# Designing a nanobody against a YqcC-like protein

The target is a YqcC-like domain-containing protein from Gammaproteobacteria, and the sequence used may be just one domain of it. The site is a helical surface that mixes hydrophobic side chains with charged and polar ones.

Target sequence: MVAVLISQPVPTMTSPQNSQALAQAADCVLAVEQAMRDGGLWHTDVPTPAAMASRTPFCADTLAFTEWLQFIFVPRMRELIETGGPLPSASGIAVMAEAKLTGNSSAENLVIEVLAAFDRLVEREAG

Starting nanobody: QVQLVESGGGLVQPGRSLRLSCAASGYNLGYLSMAWYRQAPGKQRELVASITPRGGTKYADSVKGRFTISRDNGKNTVYLQMNSLKPEDTAVYYCNVPLLDYWGQGTQVTVSS

Numbering runs sequentially along each chain, with no antibody scheme. All structures and outcomes are computed rather than measured, with each effect judged by comparing predicted interfaces.

Each candidate makes substitutions in the running best nanobody and is compared with it. Only a candidate that ranks better is carried forward.

## The starting contacts of CDR1 and CDR3

Q: What does L99G do in CDR3?

A: It ranks far worse. The binder's L99 packs against target C28, V114 and A117, and with glycine the model cannot place the nanobody reliably. Removing the side chain probably leaves this hydrophobic patch uncovered and may also loosen the loop.

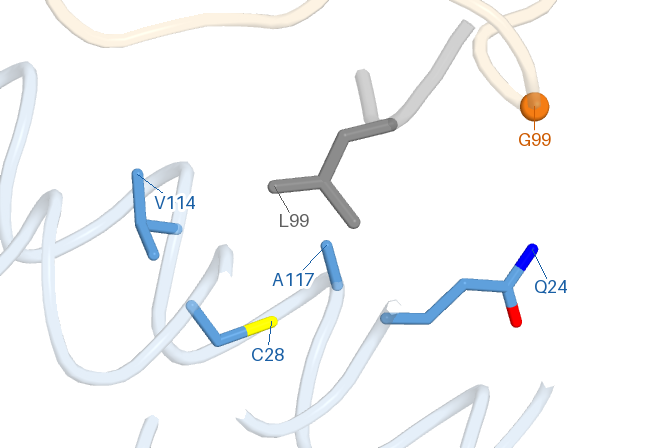
L99G on the earlier design's pose near target C28, V114 and A117, with old side chains gray, new ones orange and target residues blue. Dashes in these pictures mark polar contacts in a single prediction; the discussion ignores those that don't recur across predictions.

Q: How do Y31W and L99D fare together?

A: The pair ranks far worse, with no dependable pose. In CDR1, Y31 lies against target Q34, A35 and D38 and hydrogen-bonds to D38. Tryptophan lacks its hydroxyl, while aspartate brings charge to L99's nonpolar patch. Either could be responsible.

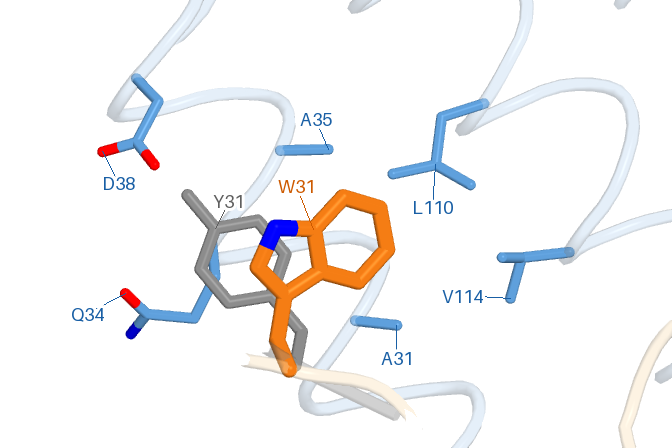
Y31W on the earlier pose, near target Q34, A35 and D38.

Q: What about L32F in CDR1?

A: The ranking is essentially unchanged. Leucine only grazes target A31 and L110, whereas phenylalanine packs against both and reaches V114. Binder S33 gains a hydrogen bond to target D27, but binder L100 loses its packing on target E113, so the changes may cancel.

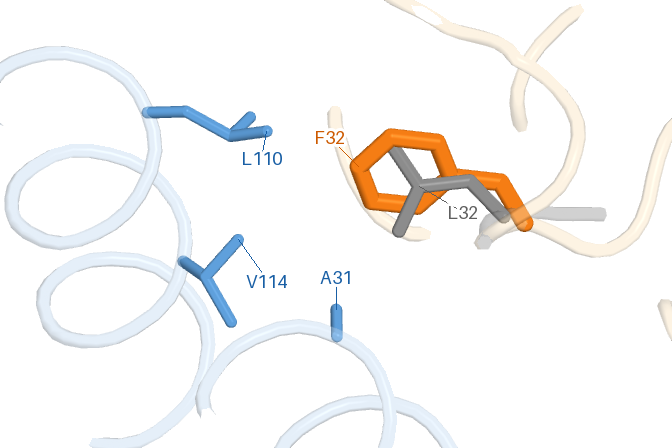
L32F with target A31, L110 and V114.

Q: What comes of Y31F with L100Q?

A: This candidate ranks worse, and its placement is uncertain. Phenylalanine cannot make Y31's hydrogen bond to target D38. Glutamine makes position 100 polar where leucine packed on target E113 and V114. Their effects cannot be separated.

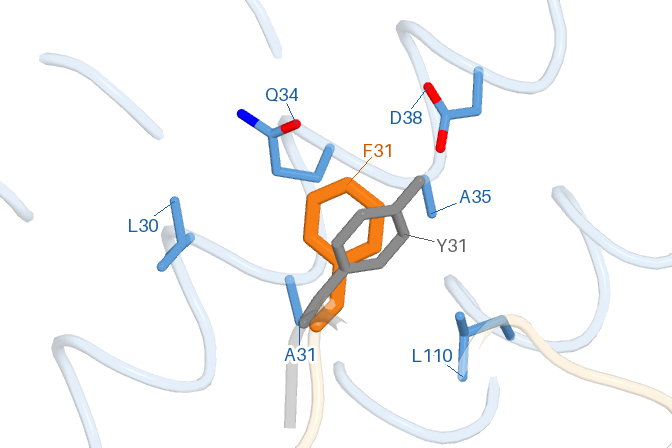
Y31F on the earlier pose, near target Q34, A35 and D38.

Q: How does N28H combine with L99W?

A: Together they rank worse and give no trustworthy pose. Binder N28 only brushes target D38 and L110, so it has little contact to lose. Tryptophan may be too bulky for L99's place by target C28, though histidine could also contribute.

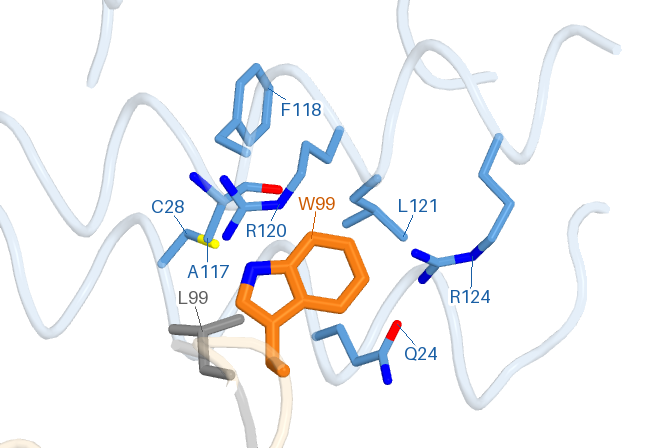
L99W on the earlier pose, near target C28, A117 and F118.

Q: What happens with Y27V and L100V?

A: The result ranks worse, without a reliable pose. Binder Y27 spans target S106, N109, L110 and E113, while binder L100 covers E113 and V114. Valine is hydrophobic but shorter than either, and may lack the reach.

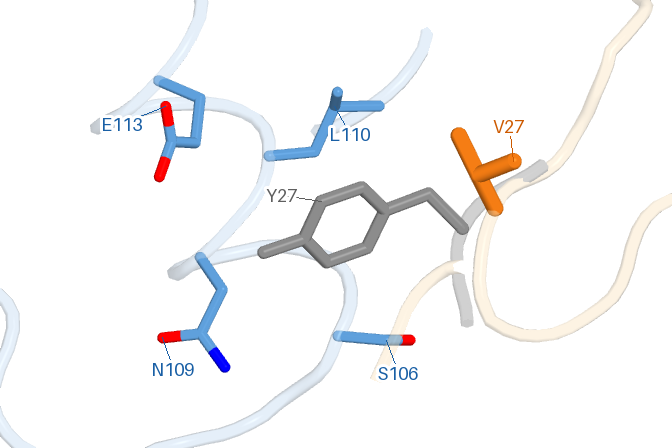
Y27V with target S106, N109, L110 and E113.

Q: And L32F paired with Y102D?

A: It ranks worse, and the model settles on no firm pose. L32F alone made little difference, which points to Y102D in CDR3. Tyrosine there hydrogen-bonds to target E113, whose negative charge would be expected to repel aspartate.

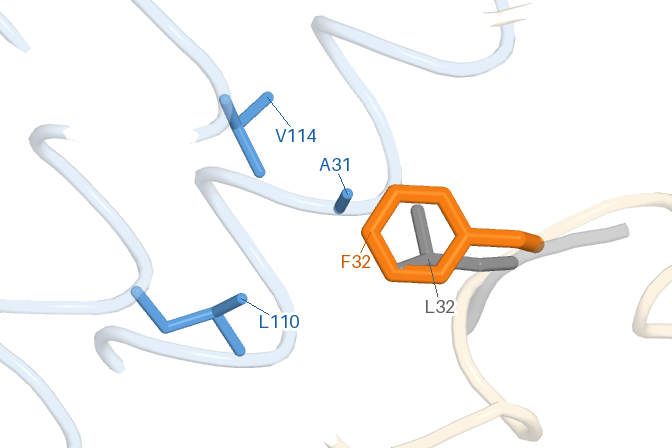
L32F beside target A31, L110 and V114.

## Along CDR1 and across to CDR3

Q: What do G26N and L29I do?

A: They rank better and become the running best. Position 26 only skims target S106 before and after, position 29 makes no lasting target contact, and binder Y27 loses its packing on S106. These contacts do not explain the gain, which might come from loop shape.

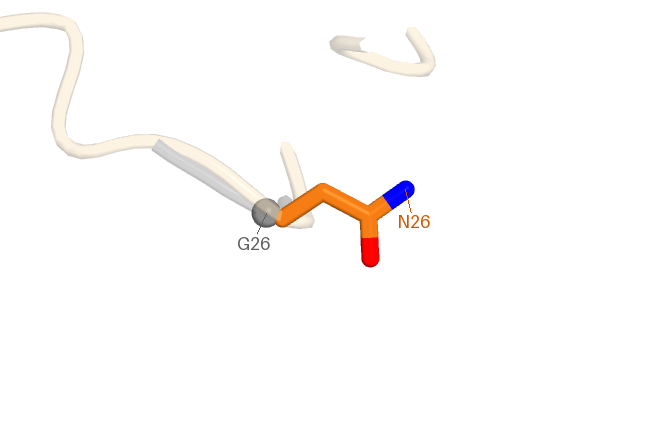
G26N, with no target residue close enough to draw.

Q: How do N28M and Y31L fare?

A: This pair ranks far better and joins the running best. Where asparagine only grazed target D38 and L110, methionine packs against A35, D38, S106 and A107. Its long, flexible side chain plausibly suits a surface with small alanines. Binder L31 keeps the tyrosine's packing on target Q34, A35 and L110 but gives up D38, including the hydrogen bond.

The neighbors adjust too. Binder N26 now packs on target S106 and hydrogen-bonds to its backbone, and binder L99 reaches target D27. Binder Y27 loses target N109, L110 and its hydrogen bond to E113. The credit belongs to the pair.

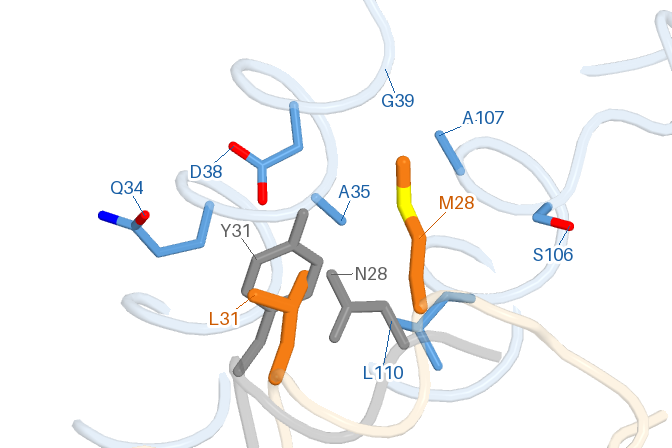
N28M and Y31L with target Q34, A35, D38, S106, A107 and L110.

Q: What is the effect of Y27R with L31M?

A: The design ranks far worse. Arginine only skims target S106, on which Y27 packs in the running best. Methionine keeps target Q34 but trades A35 and L110 for D38, and binder L100 loses a backbone hydrogen bond to target R120. Poorer hydrophobic coverage may be part of the cost.

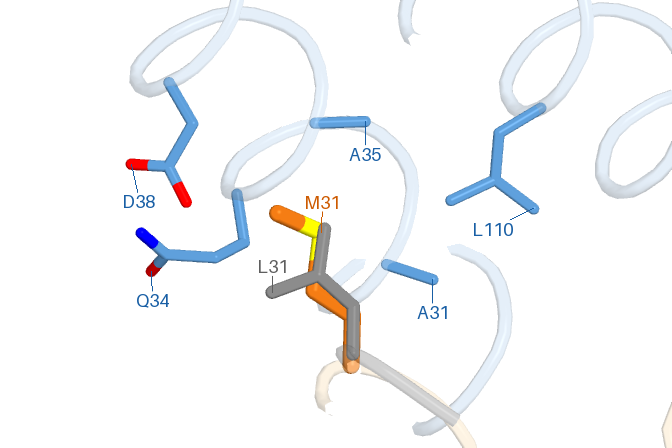
L31M with target Q34, A35, D38 and L110.

Q: What about N26Y with L31Y?

A: These rank far worse. Position 26 shifts its packing and hydrogen bond from target S106 to L110. Y31 regains its packing and hydrogen bond with target D38, while binder M28 loses that residue, suggesting competition for space. Binder L32 gains target L110, but the backbone hydrogen bonds from binder Q1 to target E113 and binder L100 to target R120 disappear.

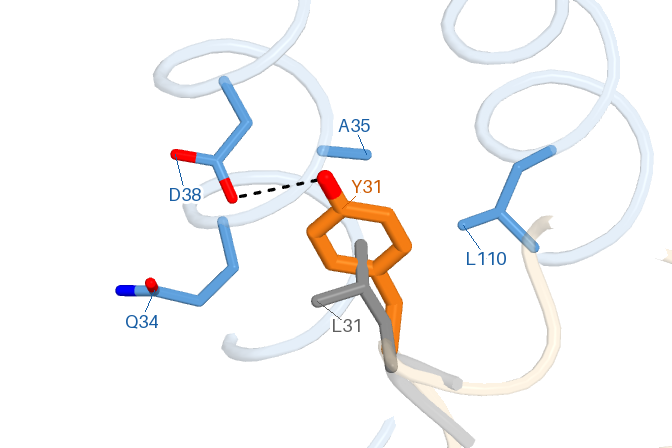
L31Y with target Q34, A35, D38 and L110.

Q: How do Y27K and L100W perform?

A: They rank far worse and leave the pose unresolved. Lysine replaces the ring resting on target S106. Tryptophan may crowd the spot where L100 packs on target E113 and V114 and bonds to R120 through its backbone.

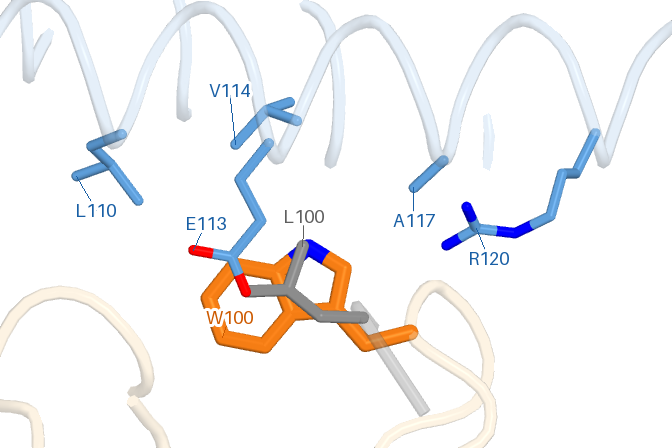
L100W with target E113, V114, A117 and R120.

Q: And Y27S with L100R?

A: That combination ranks far worse, with no convincing pose. Serine removes the ring beside target S106. Arginine might pair with target E113, but it also brings positive charge near V114 and R120. Either substitution could account for the drop.

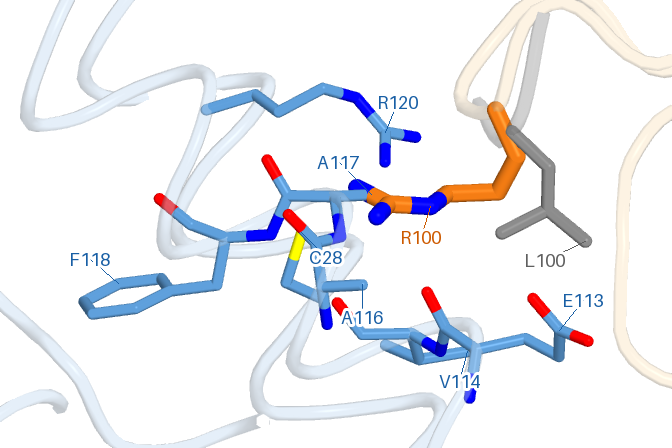
L100R on the earlier pose, near target E113, V114 and R120.

## The CDR2 loop

Q: What does G56S do?

A: It ranks about the same. Neither glycine nor serine keeps steady contact with the target, and the loop apparently tolerates a small side chain here.

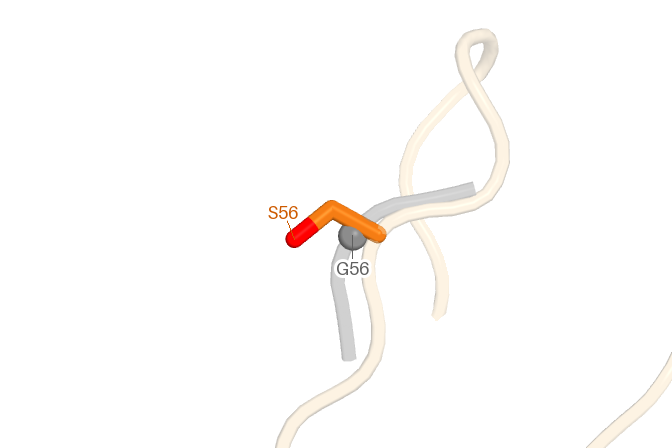
G56S, with no target residue near enough to show.

Q: What does T52D do?

A: It ranks worse. Neither residue touches the target consistently, so contacts offer no explanation. Added negative charge near an acidic site, or a change in loop shape, might be involved.

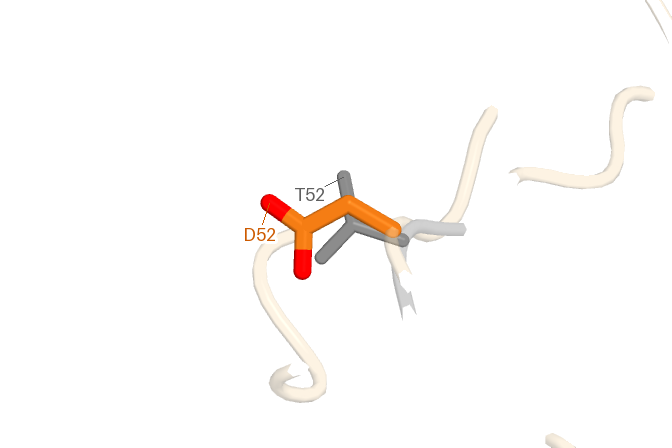
T52D, with no target residue within drawing range.

## CDR3 and CDR1 on the target helices

Q: How do L31W and L99Y fare?

A: The candidate ranks far worse and cannot be placed with confidence. Binder L31 fits against target Q34, A35 and L110, and binder L99 against target D27 and C28. One or both aromatic replacements may be too large.

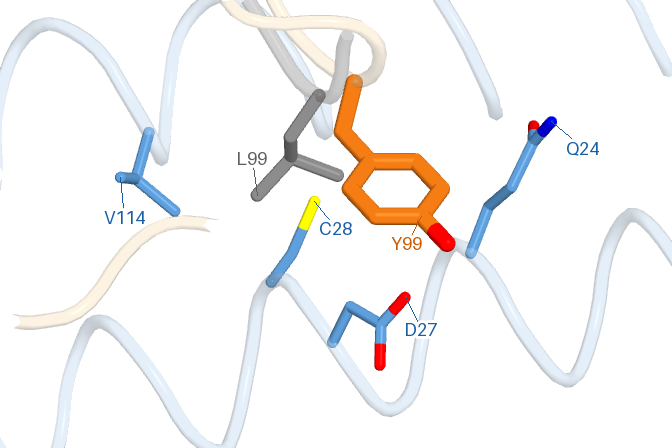
L99Y on the earlier pose, near target D27, C28 and V114.

Q: What happens with Y102R?

A: It ranks better and becomes the running best. Tyrosine packs against target E113 and hydrogen-bonds to it, whereas arginine forms a salt bridge. Binder N26 also gains packing on target L110. Charge pairing is the likely reason, consistent with the earlier setback when aspartate sat here.

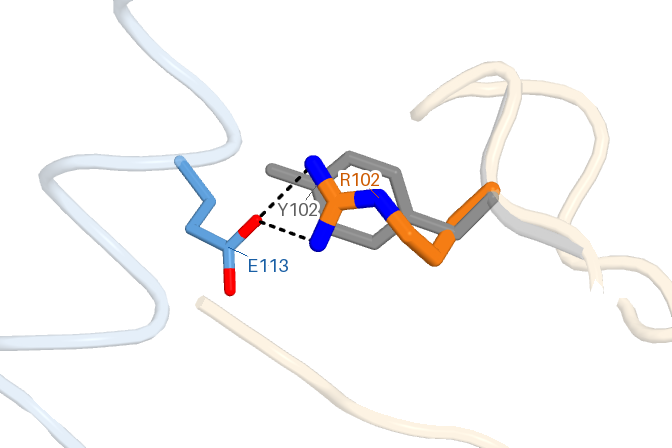
Y102R with target E113.

Q: What do N26G and M28N do?

A: Restoring these starting residues ranks far worse. G26 loses the hydrogen bond to target S106 and the packing on S106 and L110. N28 merely brushes target D38, abandoning methionine's contacts with A35, S106 and A107. Binder Y27 picks up target L110, apparently too little to compensate.

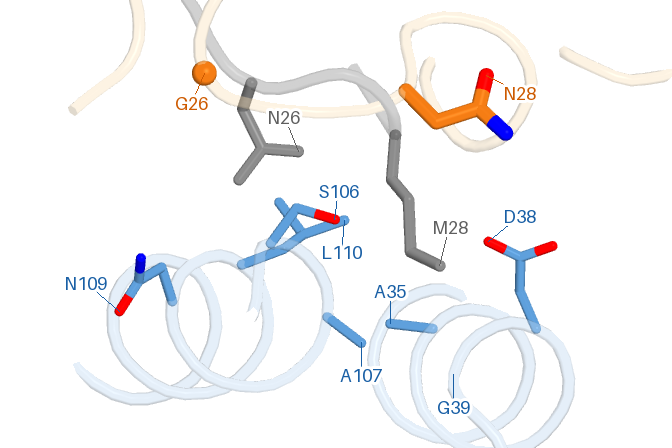
N26G and M28N with target A35, D38, S106, A107 and L110.

Q: What about N26S with L31H?

A: They rank far worse. Serine only grazes target S106 and loses asparagine's hydrogen bond. Histidine packs on target Q34 and D38 and hydrogen-bonds to D38, but leaves A35 and L110. Binder Y27 gains target S106 and binder M28 gains target L110, yet the new contacts seem not to repay those lost.

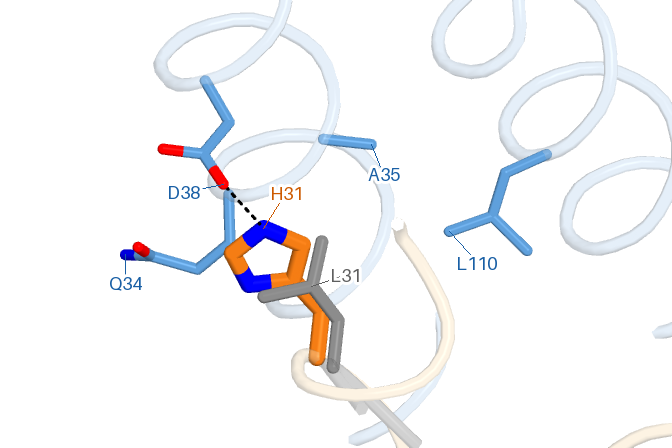
L31H with target Q34, A35, D38 and L110.

## The whole interface

The best design overall carries G26N, N28M, L29I, Y31L and Y102R. It ranks far better than the start and has a confidently predicted interface, though whether it really binds is unknown.

Final nanobody: QVQLVESGGGLVQPGRSLRLSCAASNYMIGLLSMAWYRQAPGKQRELVASITPRGGTKYADSVKGRFTISRDNGKNTVYLQMNSLKPEDTAVYYCNVPLLDRWGQGTQVTVSS

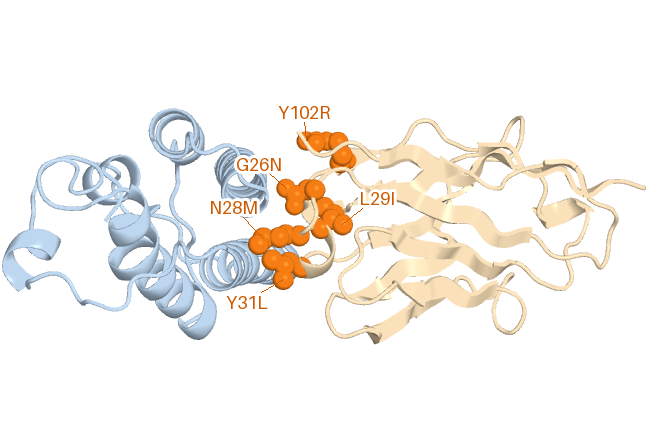
The final complex, with the target pale blue, the binder pale orange and side chains that differ from the start as orange spheres.

## What this target wants from a binder

In CDR1, the predictions favor asparagine at 26, bonded to the backbone of target S106, and a long, flexible hydrophobic residue at 28, where methionine covers target A35, D38, S106 and A107. At 31 they favor leucine against target Q34, A35 and L110. These preferences come from paired substitutions, so they are best read as a set.

In CDR3, they favor leucine at 99 against target D27 and C28, leucine at 100 against target E113 and V114, and a positively charged arginine at 102 facing E113. The binder's framework also meets that glutamate, through packing by Q1 and a backbone hydrogen bond from V2.

The predictions argue against glycine at 99 and aspartate at 52 or 102. With less certainty, because other substitutions came along, they disfavor replacing Y27, putting bulky aromatic or charged residues at 99 or 100, and giving up L31 for a hydrogen bond to target D38.